# Designing a minibinder against a YacC family pilotin-like protein

The target is a YacC family pilotin-like protein from Enterobacterales.

Target sequence: MKKFLQLMCLSTLLTWSASSLALTESEAEDMADLTAVFVFLKNDCGYQNLPNGQIRRALVFFAQQNQWDLSNYETYNMKALGEDSYRDLSGIAIPTAKKCKALARDSLSLLAYVK

Starting binder: MDEDEDSFLYFYFFSIRNFIRRILGTIRRYFGPPREYRRALRARRARSDGDDEEVREFRRAQLRARRLSSEWDDFFSDLRELFRLLRARRR

All structures and binding effects described here are computed, and none has been measured.

## T26D and F75E

In the binder's first helix, T26 hydrogen-bonds to target D106. In its third helix, F75 rests against the target's T35, V39, N52 and I55. Honestly, the T26D/F75E mutant looks like a step backward in the predictions, and the starting design remains the current lead. The mutant cannot be placed reliably on the target. Either edit could be responsible, since one would put an acid beside an acid and the other a charge in a largely nonpolar patch.

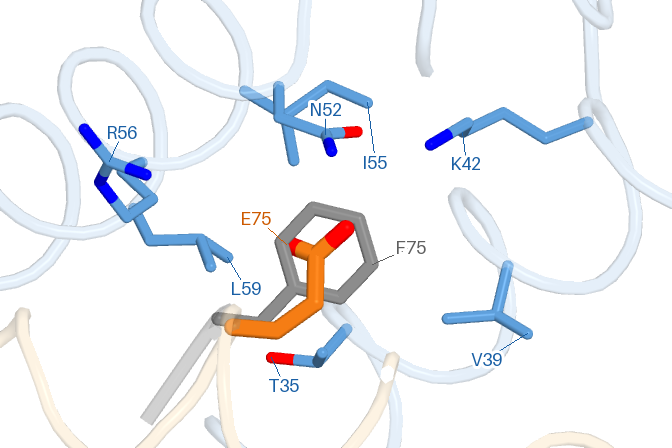
Binder edit F75E near target T35, V39, N52 and I55, with the old side chain gray, the new one orange and target residues blue. Each close-up shows one of several predicted models, with close polar atoms joined by dashes; some don't hold up in repeat predictions, and the text doesn't count them.

## I20S and R35K

Binder I20, in the first helix, touches target F62 and Q65, while R35, in the second, forms salt bridges with the target's E29, D30 and D33. Bearing I20S and R35K, the binder is predicted to bind about as strongly as before, and neither edit is kept. Serine still reaches F62 and lysine preserves the bridges, which may explain the tolerance.

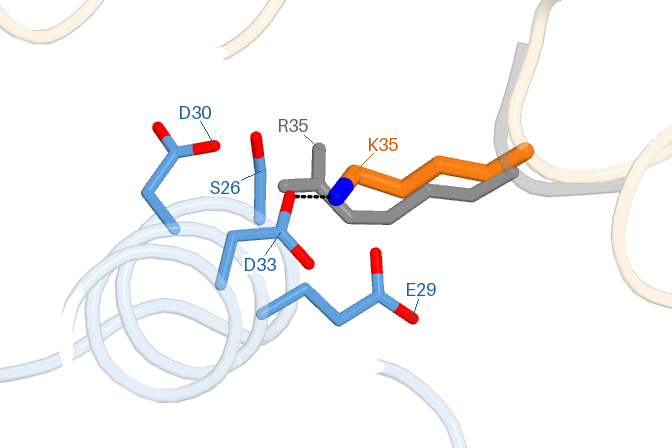
Binder edit R35K with target E29, D30 and D33.

## L9T

Binder L9, early in the first helix, has no lasting contact with the target. Now, when it comes to L9T, predicted binding stays about where it was. Threonine is equally uninvolved, and the edit is dropped.

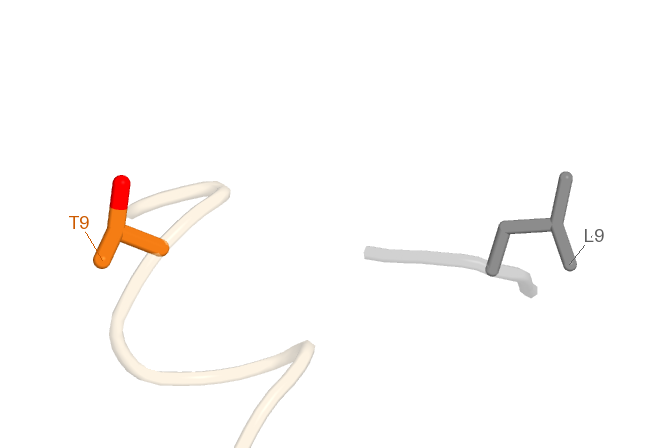
Binder edit L9T, with no target residue close enough to draw.

## R28Q, R29H and L68I

Binder R28 pairs with target D30, R29 grazes target D106, and L68, in the third helix, leans on target N43. Predicted binding for the R28Q/R29H/L68I mutant seems level with the current lead, which stays. Isoleucine still meets N43, while glutamine and histidine lose touch with the target. The R28 salt bridge therefore looks dispensable.

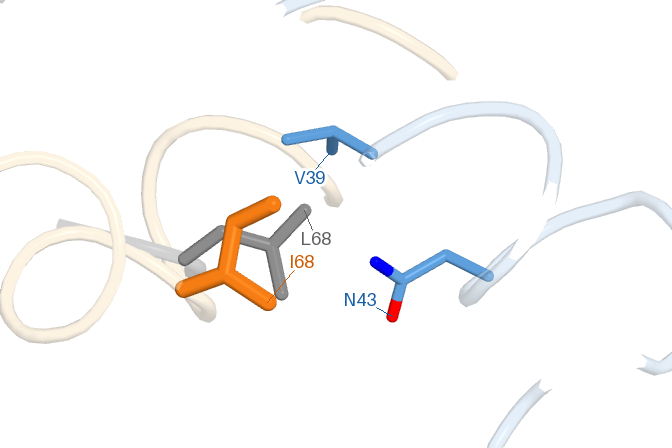
Binder edit L68I with target V39 and N43.

## R35K and R38V

These second-helix arginines of the binder both face acids: R35 pairs with the target's E29, D30 and D33, and R38 with its D33 and D88. Modelling R35K with R38V suggests poorer binding, so the pair is rejected. Lysine keeps E29 and D33, but valine only brushes D88, and binder R42 loses its bridge to target D84. Since R35K was tolerated alongside I20S, removing the charge at position 38 is the likelier cause.

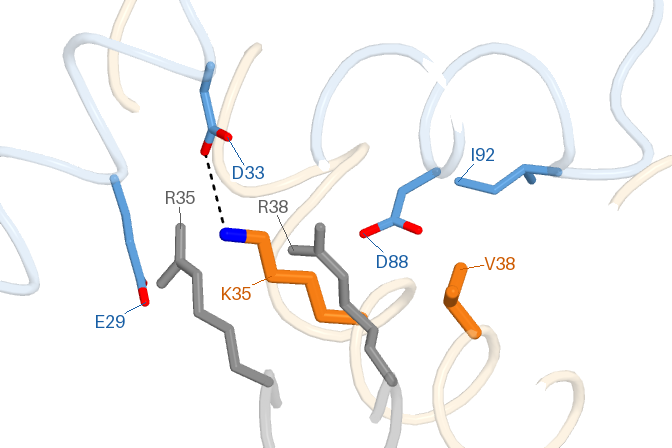
Binder edits R35K and R38V with target E29, D33 and D88.

## Q62D and W72F

In the binder's third helix, Q62 lies against target R87, and W72 fills a pocket lined by the target's T35, A36, V39, K79, G82, E83 and Y86. Honestly, the Q62D/W72F mutant looks like an improvement in predicted binding, and it becomes the current lead. Aspartate forms a salt bridge with R87, and phenylalanine keeps the pocket contacts except K79. Charge pairing and a more comfortable ring size are both plausible reasons, and this mutant cannot separate them.

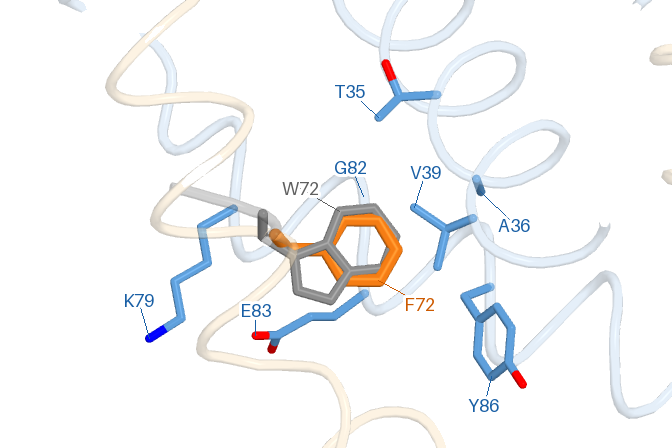
Binder edit W72F with target T35, A36, V39, K79, G82, E83 and Y86.

## R22H and D62Y

Binder R22, in the first helix, only skims target D106, while D62 holds the new bridge to target R87. Bearing R22H and D62Y, the binder is expected to bind much less strongly, and both edits are discarded. Histidine gains a hydrogen bond to D106, but tyrosine lies against R87 with no charge to offer. The lost bridge is a likely cost, though histidine may contribute too.

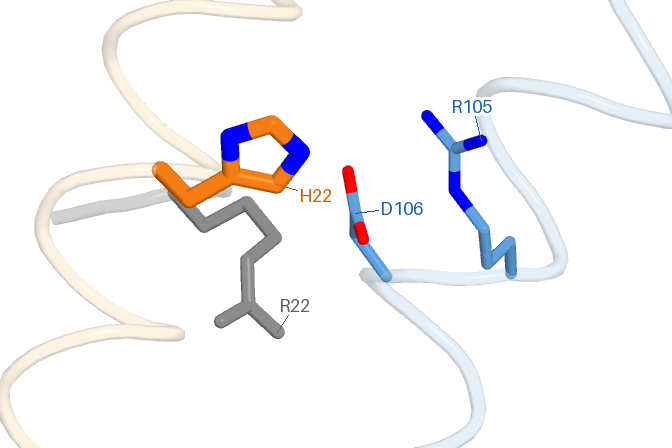
Binder edit R22H with target R105 and D106.

## R22H and R42K

Binder R22 again starts at the fringe of target D106. R42, in the second helix, bridges the target's D84 and D88 and touches its R87. Now, when it comes to R22H with R42K, predicted binding gets worse, and the current lead stands. Histidine again hydrogen-bonds to D106, but lysine retains only D84, and binder R38 loses its bridge to target D33. The thinner charge network probably outweighs the added bond.

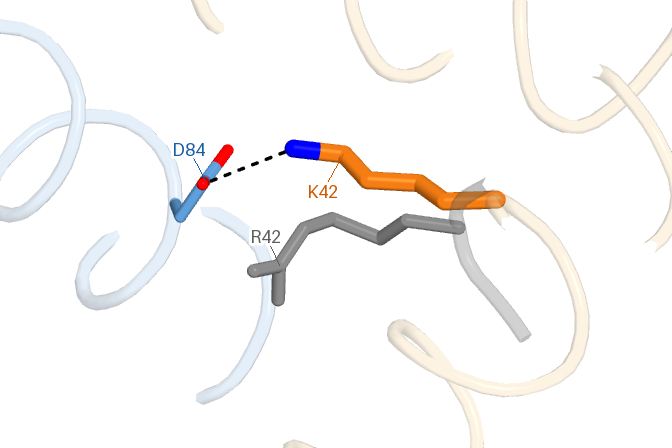
Binder edit R42K with target D84.

## I20P, T26R and D74L

Binder I20 contacts target F62 and Q65, T26 hydrogen-bonds to target D106, and D74, in the third helix, has no stable partner in the current lead. Predicted binding for the I20P/T26R/D74L mutant seems higher, and all three edits are carried forward. Proline keeps F62 and Q65, arginine lies against D106, and leucine stays clear of the target. Binder Y30 also picks up target L89 and I92, although other first-helix contacts disappear. A positive charge near D106 may help, or proline may reshape the helix, but no edit can be credited individually.

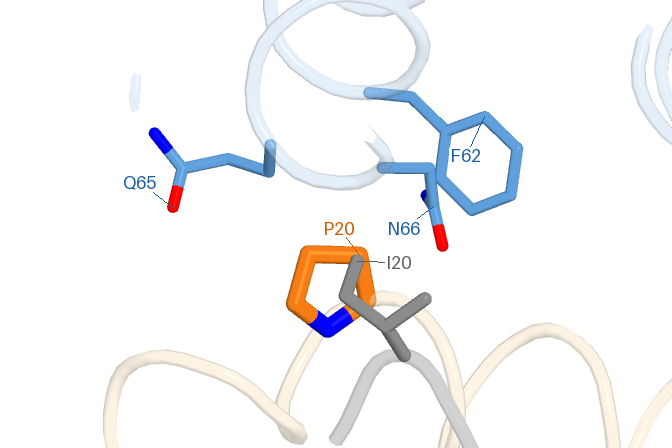
Binder edit I20P with target F62, Q65 and N66.

## E5D

Binder E5, near the N-terminus, makes no persistent contact with the target. Modelling E5D suggests essentially unchanged binding, so it is not adopted. Aspartate keeps the charge and likewise finds no partner.

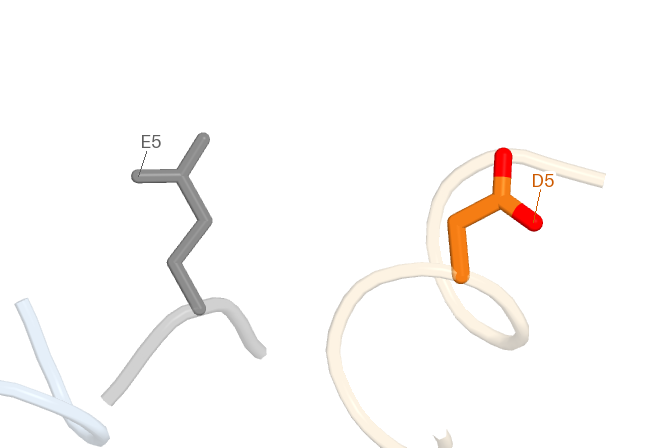
Binder edit E5D, with no target residue near enough to appear.

## D62N and R64G

In the binder's third helix, D62 pairs with target R87 and R64 rests on target Y86. Honestly, the D62N/R64G mutant looks like a large step backward in the predictions, and it is set aside. No dependable bound arrangement emerges. Asparagine removes the charge facing R87, while glycine removes a side chain and tends to destabilize helices, so either could be at fault.

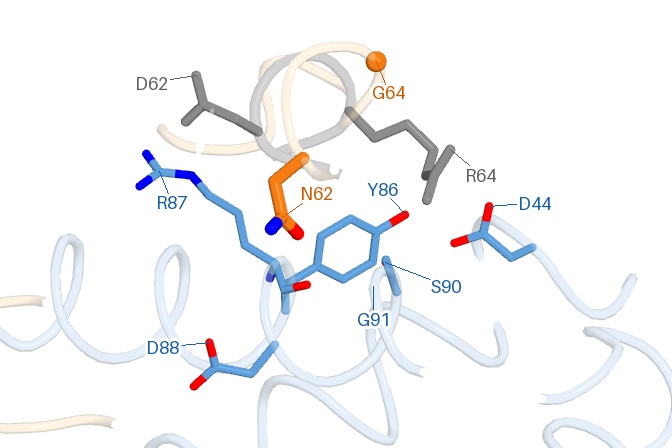
Binder edits D62N and R64G with target D44, Y86 and R87.

## F83I

Binder F83, late in the third helix, touches the target's M31, V60, L70 and Y73. Bearing the F83I substitution, the binder is predicted to bind more strongly, making this the current lead. Isoleucine retains only L70 and Y73, while binder F75 gains contact with target N52. The compact side chain may let the helix settle better, though the contacts alone do not explain the gain.

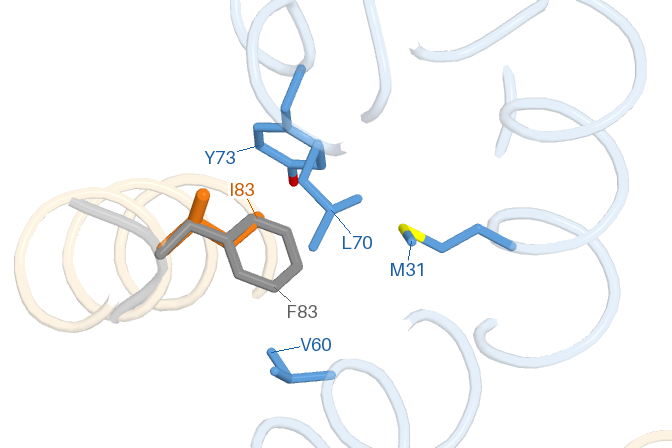
Binder edit F83I with target M31, V60, L70 and Y73.

## R35N, A65L and I83M

Binder R35 bridges the target's E29, D30 and D33. In the third helix, A65 sits against target Y86 and R87, and I83 against target L70 and Y73. Now, when it comes to R35N, A65L and I83M together, predicted binding gets much worse, and none is retained. Asparagine hardly reaches E29, leucine adds target E83, and methionine trades Y73 for target V60 and Q64. Losing the charge at position 35, which lysine had preserved, is the most obvious suspect, although the other edits could also hurt.

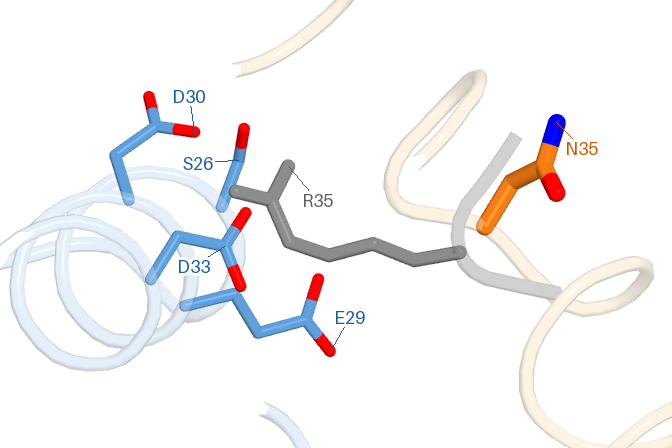
Binder edit R35N with target S26, E29, D30 and D33.

## F72Y

Binder F72 nestles among the target's V39, G82, E83 and Y86. Predicted binding for the F72Y mutant seems lower than for the current lead, so phenylalanine stays. Tyrosine hydrogen-bonds to the backbone of G82 but loses Y86. Accommodating the hydroxyl probably shifts the ring and costs more than the bond returns.

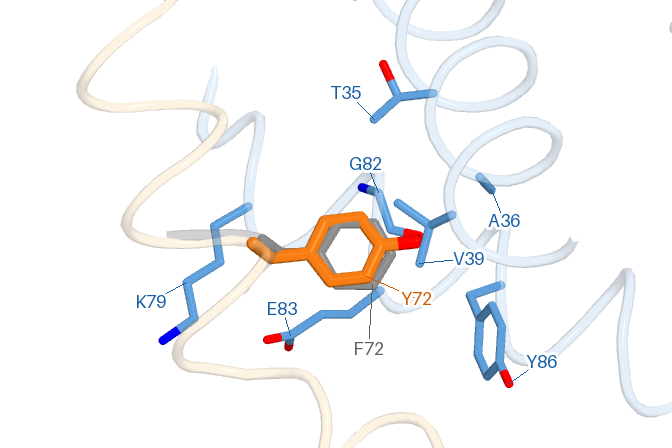
Binder edit F72Y with target V39, G82, E83 and Y86.

## E57L

Binder E57, early in the third helix, makes only glancing contact with target S90 and G91. Modelling E57L suggests better binding, and the mutant becomes the current lead. Leucine settles against target G91 and A93, and binder I27 regains target L34. These small, uncharged residues offer a carboxylate little, so covering them with a nonpolar side chain is the likely benefit.

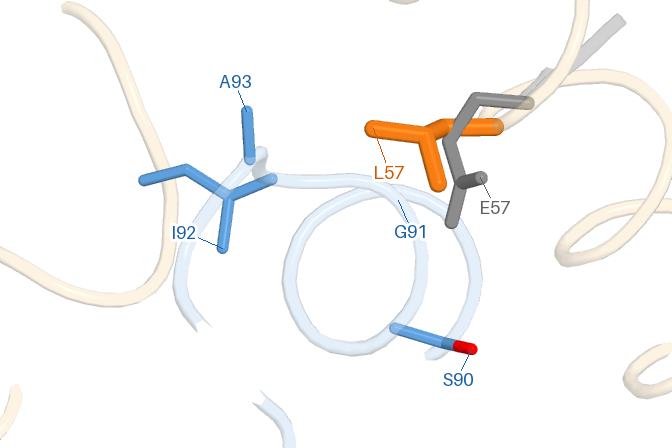
Binder edit E57L with target S90, G91, I92 and A93.

## I16F and L79I

Binder I16, in the first helix, has no consistent target contact at this stage, while L79, in the third, touches target R56 and Y73. Honestly, the I16F/L79I mutant looks like a wash in the predictions, and the current lead is unchanged. Phenylalanine reaches target Y113 and isoleucine adds target L59, but binder L82 and L86 lose contact with target R56 and V60, respectively. The gains and losses may cancel.

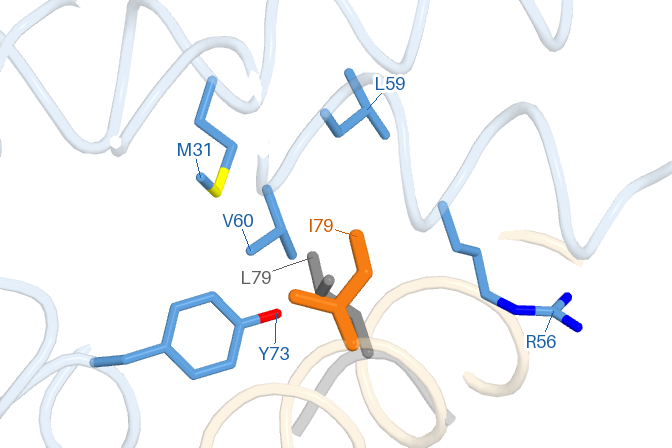
Binder edit L79I with target R56, L59 and Y73.

## P20I, F72W and D78S

Binder P20 touches target F62 and Q65, F72 occupies the pocket between target V39 and Y86, and D78, in the third helix, forms a salt bridge with target R56. Bearing P20I, F72W and D78S, the binder is expected to bind far less strongly, and the edits are dropped. Isoleucine keeps proline's partners, tryptophan gains target A36 and K79 but loses T35, and serine touches R56 without the bridge. That lost charge pair may matter, but two edits also undo parts of earlier gains, so the cause is unresolved.

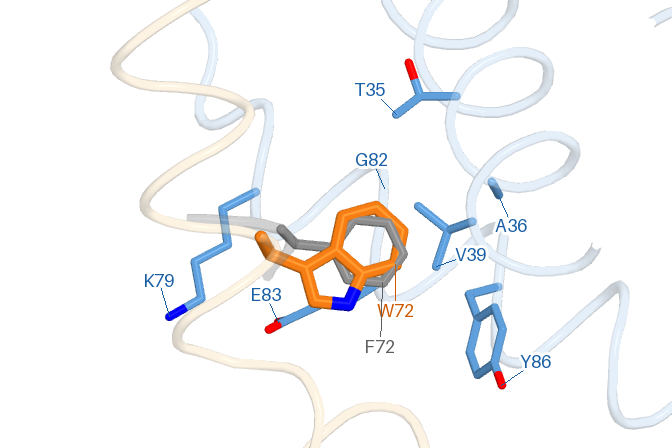
Binder edit F72W with target T35, A36, V39, K79 and Y86.

## R42K

Binder R42 bridges target D84 and D88 and lies against both, as well as target R87. Now, when it comes to R42K alone, predicted binding gets worse, so arginine stays. Lysine keeps the bridges this time but fits less closely against D84, and binder R35 loses a hydrogen bond to the backbone of target S26. Charge alone appears insufficient here, and arginine's longer, broader side chain probably spans the acids better. This edit could also account for the decline seen with R22H/R42K.

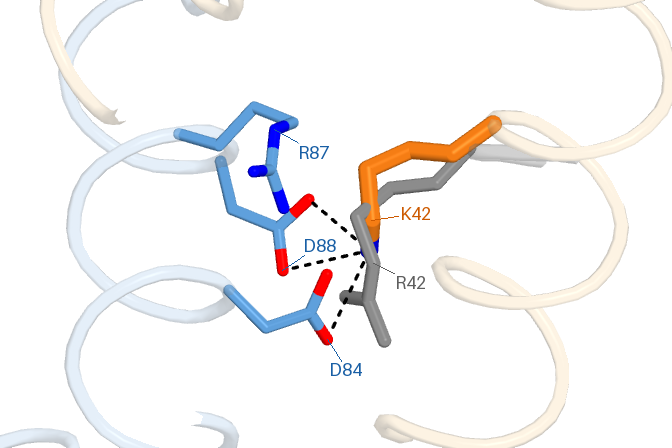
Binder edit R42K with target D84, R87 and D88.

## The final design and what the target wants

The best design is the E57L mutant, which carries I20P, T26R, E57L, Q62D, W72F, D74L and F83I relative to the start. Its predicted binding is far better than the starting binder's, and its interface is modelled with confidence.

Final binder: MDEDEDSFLYFYFFSIRNFPRRILGRIRRYFGPPREYRRALRARRARSDGDDEEVRLFRRADLRARRLSSEFDLFFSDLRELIRLLRARRR

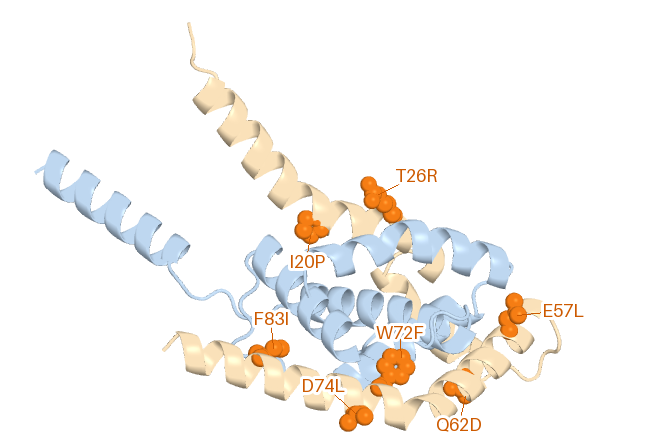
The final complex, with the target pale blue, the binder pale orange and side chains that differ from the start as orange spheres.

The predictions favor positive charge along the binder's second helix, facing the target's E29, D30, D33, D84 and D88. Binder position 35 accepts arginine or lysine, position 38 appears to need its charge, and position 42 specifically prefers arginine. Opposite the target's R87 and R56, they favor aspartate at binder positions 62 and 78, although that evidence comes from combined edits.

Nonpolar side chains carry much of the remaining interface. The clearest predicted preferences on the binder are leucine at 57 against target G91 and A93, phenylalanine at 72 between target V39 and Y86, and isoleucine at 83 beside target L70 and Y73. Binder I27, Y30, F31 and F76 also make broad contact but are never varied. P20, R26 and L74 are supported only as a group, while the edits at binder positions 5, 9, 28 and 29 appear to matter little.

The predictions argue against neutralizing the binder's charges at 35, 38, 62 or 78, adding a hydroxyl at 72, or placing acids at 26 and 75 together. Extra contacts or a new hydrogen bond do not reliably improve predicted binding to this target, which seems to reward matched charges and side chains of the right size.